Biochemist: The target is a Pseudomonas phage tail protein: MANQARGQRDYLLSVAAIRIAPLQDAADLDEATTAEVALLKKWKQYRVAVNRVPDQPDYPLSITWPVEPS

The starting nanobody, numbered sequentially, is: QVQLQESGGGLVQAGGSLRLSCAASGQTSGLINMGWFRQAPGKEREFVALITRSGGFTYYADSVQGRFTISRDNAETTVYLQMNSLKPEDTAVYYCAAFVSTDERTGDVRAYWGQGTQVTVSS

Structure prediction before any mutation:
């Protein structure tokens, strides 16, 4: 249902926020390692995809949830 | 800005219960989720439970599923964590978190954290 899909999206946006914040801080301080910069990009791509779930053609009846970065 | 006030931590014997509370105040209009995280000594902060503002959907870490219950008040700015059947491995500092949407176009969300409350479960 659309309410549950909105809840799931909001939950995943919160997960992304947790993961992005320390990586973004490291990048802002010019202290990020190459691995941290790459991971930051992957998490930002994930956040964009999660935010756009309502734009999928069959939303909310069929939803492809983005896969979290490993 | 959002301020978080936690309460309810303490010392309890294994098998016991505790109830944590967290009240959010300040600029809460963009609030989308509130929840609880915990950090044991020498470990990274880990997710415990979260409740969505829209719809009241709840999410739990596998390690607490069935034992902990997150709930909220009618104003949706105070959340509670009922912790039952506590185990020594639940010992940690528990942090309240509030998540606020800062840009719906990009999905940007900012997390605010409480100061933490100690929960100690003795055997």
């Amino acid at each position: 249902m659309a309410n549950q899909a909105r809840g799931q999206r909001d939950y995943l946006l919160s997960v992304a926020a947790i993961r992005i914040a320390p990586l973004q801080d490291a990048a802002d301080l010019d202290e990020a390692t190459t691995a941290e910069v790459a991971l930051l990009k992957k998490w930002k791509q994930y956040r964009v995809a999660v935010n756009r779930v309502p734009d999928q053609p069959d939303y909310p009846l069929s939803i492809t949830w983005p896969v979290e970065p490993s | 800005q959002v301020q978080l006030q936690e309460s309810g931590g303490g010392l309890v014997q294994a098998g016991g219960s505790l109830r944590l509370s967290c009240a959010a105040s300040g600029q809460t209009s963009g609030l989308i989720n509130m929840g609880w995280f915990r950090q044991a000594p020498g470990k990274e902060r880990e997710f415990v439970a979260l409740i969505t503002r829209s719809g009241g959907f709840t999410y739990y870490a596998d390690s607490v599923q069935g034992r902990f219950t997150i709930s909220r008040d009618n104003a949706e700015t105070t959340v509670y964590l009922q912790m039952n059947s506590l185990k020594p491995e639940d010992t940690a500092v528990y942090y309240c978190a509030a998540f606020v949407s800062t840009d719906e176009r990009t999905g940007d969300v900012r997390a605010y954290w409480g100061q933490g409350t100690q929960v100690t479960v003795s055997s």

Structural biologist: All the structures and binding effects here are predicted rather than measured.

Biochemist: What does G107E, in the nanobody's CDR3, do in the first round?

Structural biologist: It is expected to reduce affinity sharply. Gly107 only grazes the target's Leu13, Arg47 and Asn51, and with glutamate no reliable binding mode emerges. The loop may need glycine's small size or backbone freedom.

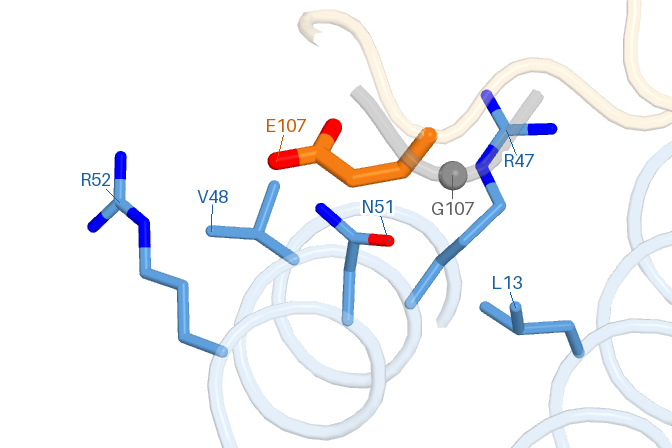
G107E near target Leu13, Arg47 and Asn51, with the old residue gray, the new one orange and the target blue. Each close-up shows one of several predicted models, with close polar atoms joined by dashes; only those that persist from model to model count as bonds in the text.

Biochemist: And F99Q, in the same loop?

Structural biologist: That ranks far lower. Phe99 rests against the target's Ser14 and Ile18, whereas the glutamine variant cannot be placed with confidence. A polar amide is probably poor cover for the hydrophobic Ile18.

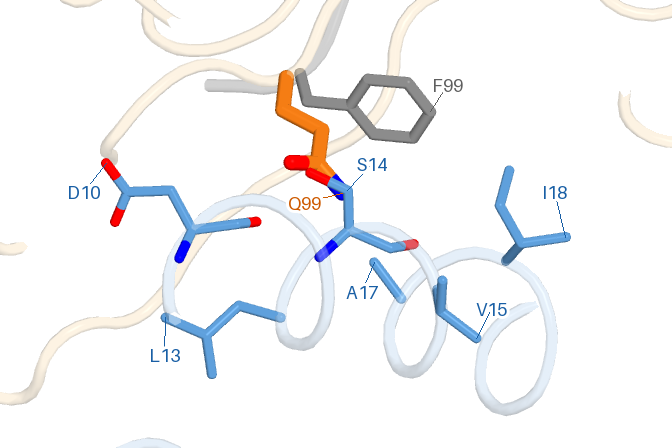
F99Q, laid onto the parent's pose, near target Ser14 and Ile18.

Biochemist: What about N33S, in CDR1?

Structural biologist: It is expected to enhance affinity, and this variant becomes the parent sequence. Asn33 touches target Asp10 and hydrogen-bonds to its backbone and to Ser14; serine keeps only the Ser14 bond. Elsewhere, binder Phe57 gains contact with target Gly7, while binder Phe47 leaves target Tyr11. The shorter side chain may let the helix seat more comfortably.

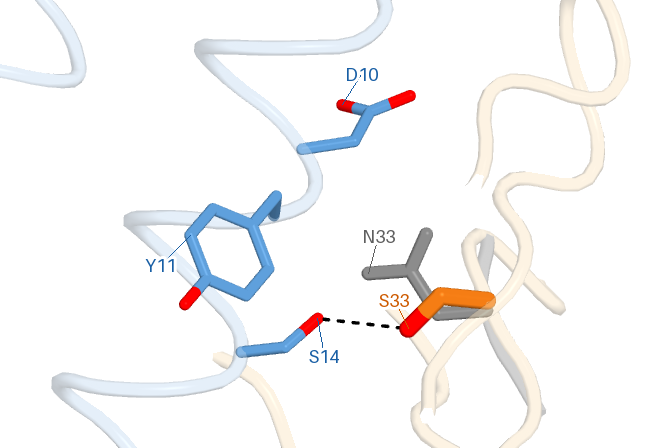
N33S beside target Asp10, Tyr11 and Ser14.

Biochemist: How does E104D fare in CDR3?

Structural biologist: It is predicted to be tolerated, without a gain, so Glu104 stays. Both residues hydrogen-bond to target Asn51 through their backbone, which plausibly makes side-chain length unimportant.

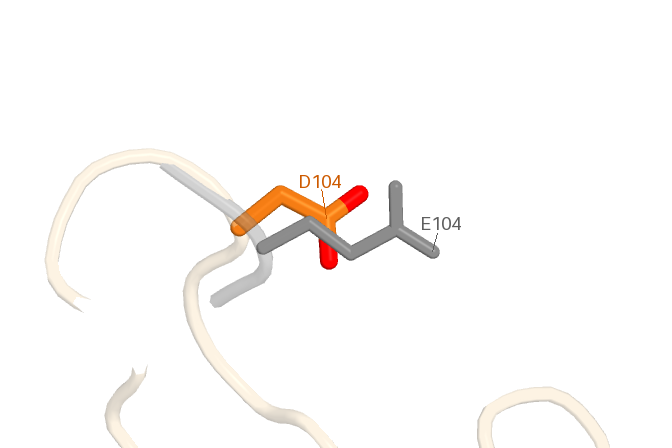
E104D, with no target residue close enough to draw.

Biochemist: What happens with G107R?

Structural biologist: The variant is far less likely to bind, by the model. Unlike glycine, arginine presses against target Leu13 and Asn51 and hydrogen-bonds to the latter. But its charge approaches target Arg9, and binder Glu104 loses its backbone bond to Asn51. Repulsion and a disturbed loop may outweigh the new contacts.

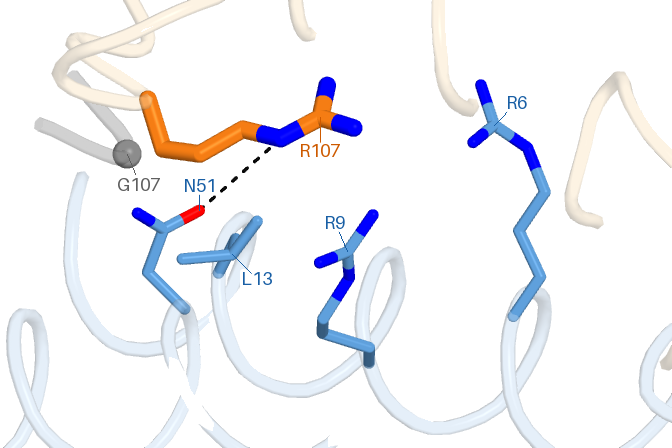
G107R near target Arg9, Leu13 and Asn51.

Biochemist: And Y59L, in CDR2?

Structural biologist: It is predicted to destabilize the complex severely. Tyr59 lies against target Gln8 and Tyr11, hydrogen-bonding to Gln8's side chain and backbone. Leucine retains only Tyr11, perhaps lacking the ring's reach. Binder Ser54 gains a bond to target Arg6, but framework Trp113 loses target Ile18.

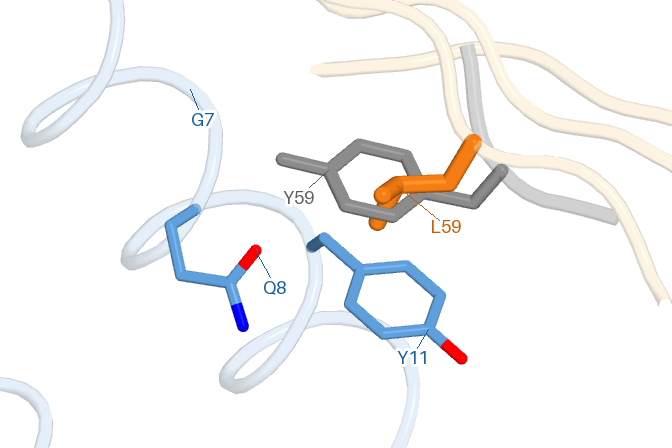
Y59L beside target Gln8 and Tyr11.

Biochemist: What does I32R do in CDR1?

Structural biologist: It ranks much lower. Ile32 contacts target Asp10; arginine adds a salt bridge there and reaches Leu13, while binder Thr52 also meets Asp10. However, the new charge sits near target Arg9, which may cost more than the bridge earns.

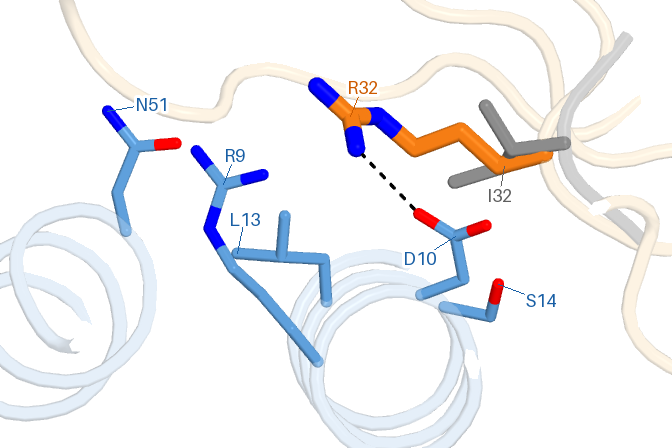
I32R among target Arg9, Asp10 and Leu13.

Biochemist: How about the mutation Y59F?

Structural biologist: Predicted affinity is about unchanged, and the parent sequence keeps tyrosine. Phenylalanine gives up the hydrogen bonds but still covers target Gln8 and Tyr11. Set beside leucine, this suggests that the ring matters more than the hydroxyl.

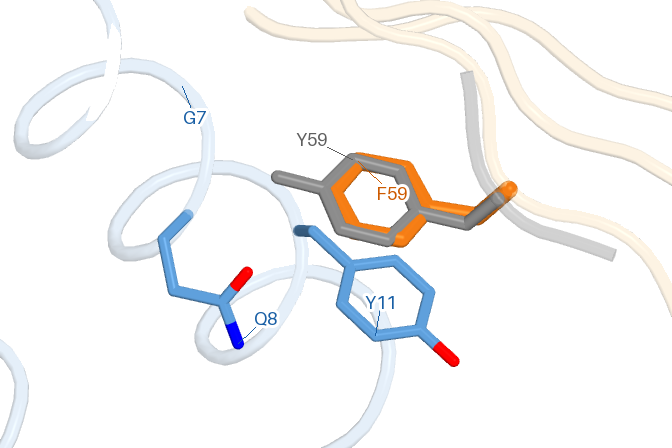
Y59F beside target Gly7, Gln8 and Tyr11.

Biochemist: And V109G, in CDR3?

Structural biologist: That is predicted to be highly damaging. Val109 nestles against target Leu13 and Ala17, while glycine merely brushes Ala17 and Arg47. Removing the side chain probably leaves this hydrophobic patch uncovered.

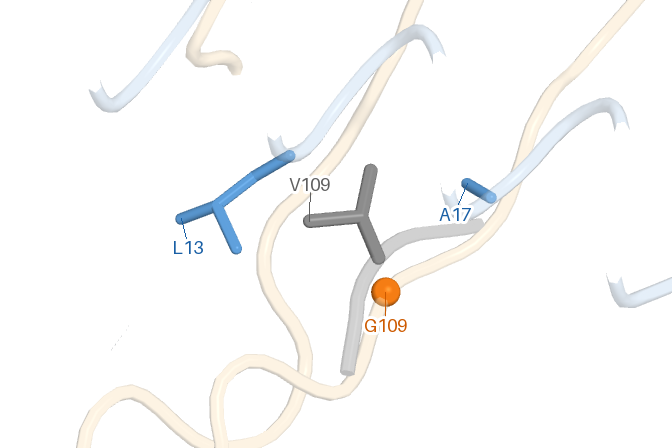
V109G opposite target Leu13 and Ala17.

Biochemist: What comes of G107S?

Structural biologist: It ranks far below the parent sequence. Serine turns glycine's glancing contact with target Asn51 into a closer one, which doesn't explain the loss. With so small a substitute, I suspect the loop needs a backbone conformation that favors glycine.

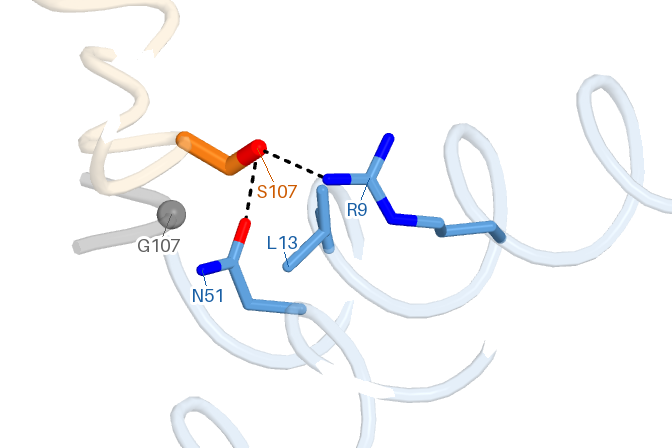
G107S near target Arg9, Leu13 and Asn51.

Biochemist: Back in CDR1, what about S33E?

Structural biologist: It is expected to reduce affinity greatly. Serine hydrogen-bonds to target Ser14, but glutamate yields no trustworthy pose. A longer, acidic side chain could crowd the helix and repel target Asp10.

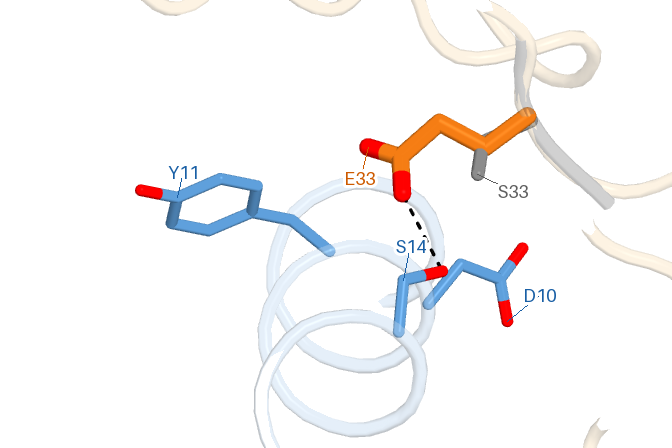
S33E beside target Asp10, Tyr11 and Ser14.

Biochemist: How does the round with T52V, in CDR2, turn out?

Structural biologist: It ranks about level, so Thr52 remains. Threonine touches target Gly7; the similarly shaped valine adds Asp10 and Tyr11, while binder Phe57 loses Gly7. These changes may offset each other.

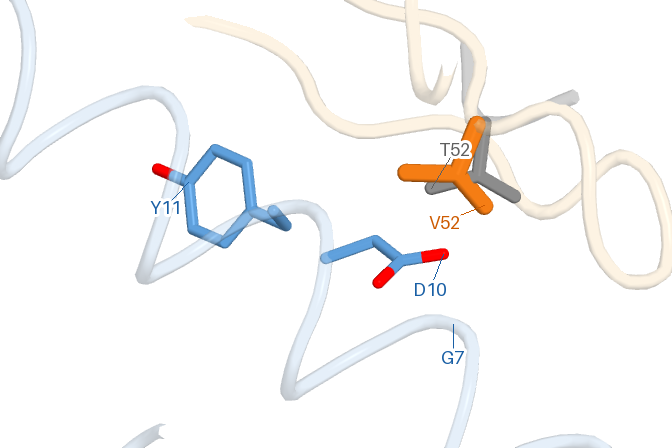
T52V facing target Gly7, Asp10 and Tyr11.

Biochemist: And Y59W?

Structural biologist: Binding is less likely, by the model. Tryptophan keeps contact with target Gln8 and Tyr11 and adds Gly7, without tyrosine's hydrogen bonds. Phenylalanine also lacks those bonds and is tolerated, so the larger ring's fit is the likelier problem.

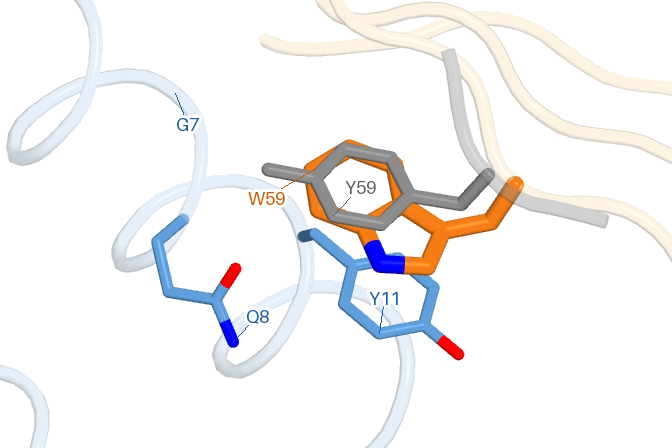
Y59W beside target Gly7, Gln8 and Tyr11.

Biochemist: What does F57N do, also in CDR2?

Structural biologist: It is predicted to stabilize the complex, and joins N33S in the parent sequence. Phe57 lies across target Asn3, Gln4 and Gly7. Asparagine keeps the Gly7 contact and hydrogen-bonds to Gln4's backbone. This polar stretch of helix seems to suit a small amide better than a hydrophobic ring.

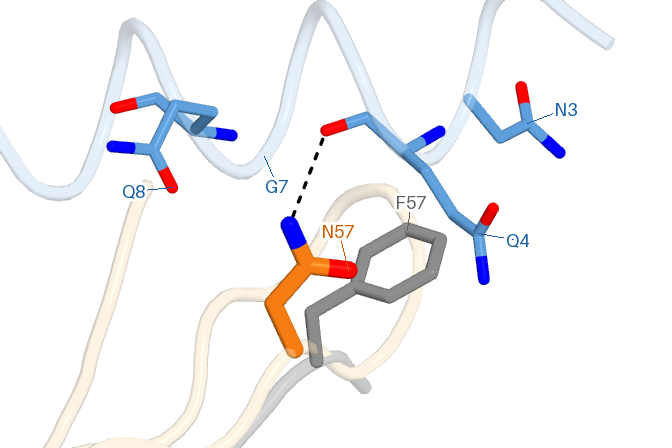
F57N near target Asn3, Gln4 and Gly7.

Biochemist: And nearby, G55Y?

Structural biologist: That mutation ranks lower. Gly55 skims target Asn3 and Gln4, and tyrosine leans on both. Binder Thr52 and Ser54 gain contacts with target Asp10, but framework Trp113 parts from target Ile18. The added bulk may tilt the nanobody away from that hydrophobic contact.

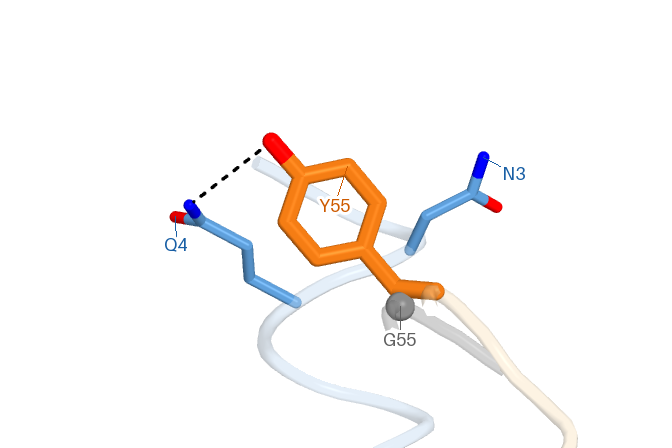
G55Y beside target Asn3 and Gln4.

Biochemist: What is the effect of V109F?

Structural biologist: It is predicted to be damaging. Valine's contacts with target Leu13 and Ala17 give way to contacts with Asp10, Leu13 and Ser14. The ring apparently fits the small hydrophobic patch poorly and lands on more polar surface.

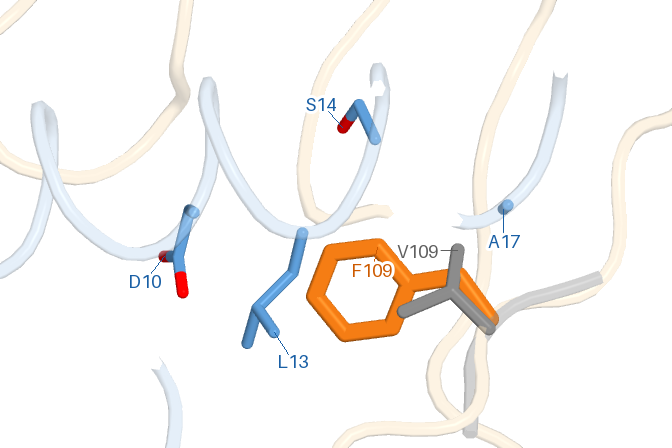
V109F among target Asp10, Leu13, Ser14 and Ala17.

Biochemist: How about S54N, in CDR2?

Structural biologist: Expected affinity hardly changes, so Ser54 is retained. Both residues touch target Arg6, and asparagine adds a hydrogen bond to Asp10. That bond may only repay the cost of displacing water.

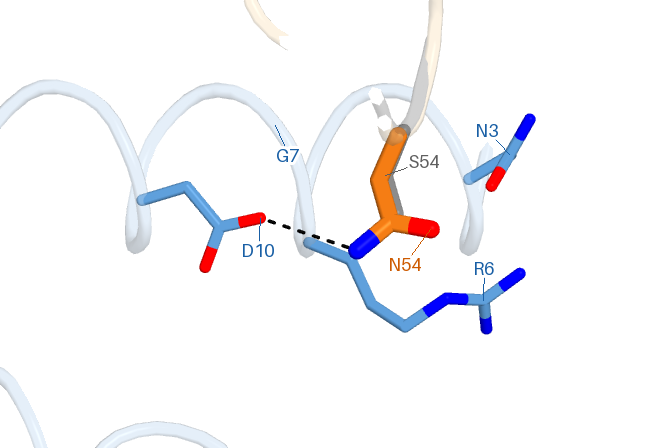
S54N near target Arg6 and Asp10.

Biochemist: And G107Q?

Structural biologist: It is predicted to destabilize the complex. Glutamine meets target Asn51 more closely than glycine does, but binder Glu104 loses its backbone bond there, and binder Val109 loses target Leu13. Again, a side chain here seems to disturb the loop.

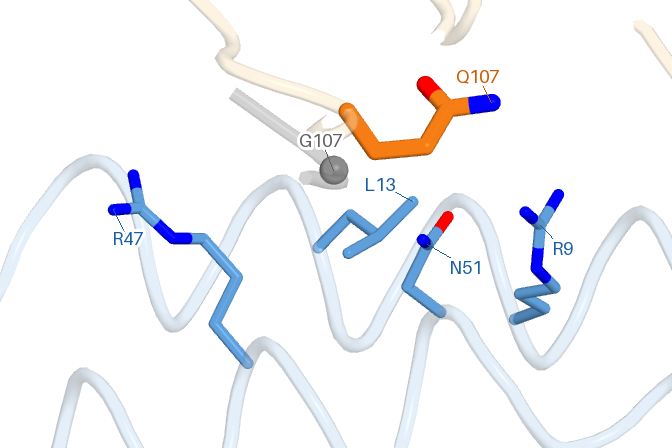
G107Q near target Leu13, Arg47 and Asn51.

Biochemist: Which design is best overall?

Structural biologist: N33S/F57N, which ranks far higher than the start and has a confidently predicted interface: QVQLQESGGGLVQAGGSLRLSCAASGQTSGLISMGWFRQAPGKEREFVALITRSGGNTYYADSVQGRFTISRDNAETTVYLQMNSLKPEDTAVYYCAAFVSTDERTGDVRAYWGQGTQVTVSS

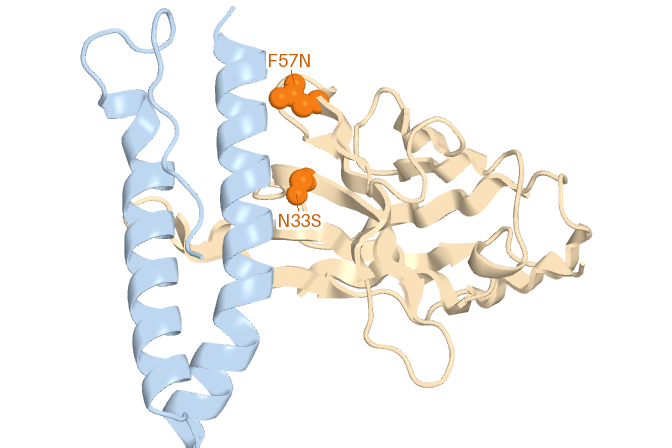
The final complex, with the target pale blue, the binder pale orange and the N33S/F57N side chains as orange spheres.

Biochemist: So what does this target want from a binder?

Structural biologist: The predictions favor well-fitted packing along its helix: a six-membered aromatic ring at binder position 59 against target Gln8 and Tyr11, Phe99 over Ser14 and Ile18, and the compact Val109 on Leu13 and Ala17. They also favor small, neutral hydrogen-bonding residues, with Ser33 meeting target Ser14 and Asn57 meeting target Gln4's backbone.

Framework Phe37 and Trp113 help cover target Ile18, and binder Asp108 forms a salt bridge with target Arg47, though no mutation tests these. The CDR3 backbone bonds to target Asn51, and glycine outranks every substitute tried at binder position 107.

The predictions disfavor arginine at binder position 32 and glutamate at 33, both probably near like charges, along with oversized rings at 55, 59 or 109 and the loss of packing at 59, 99 or 109.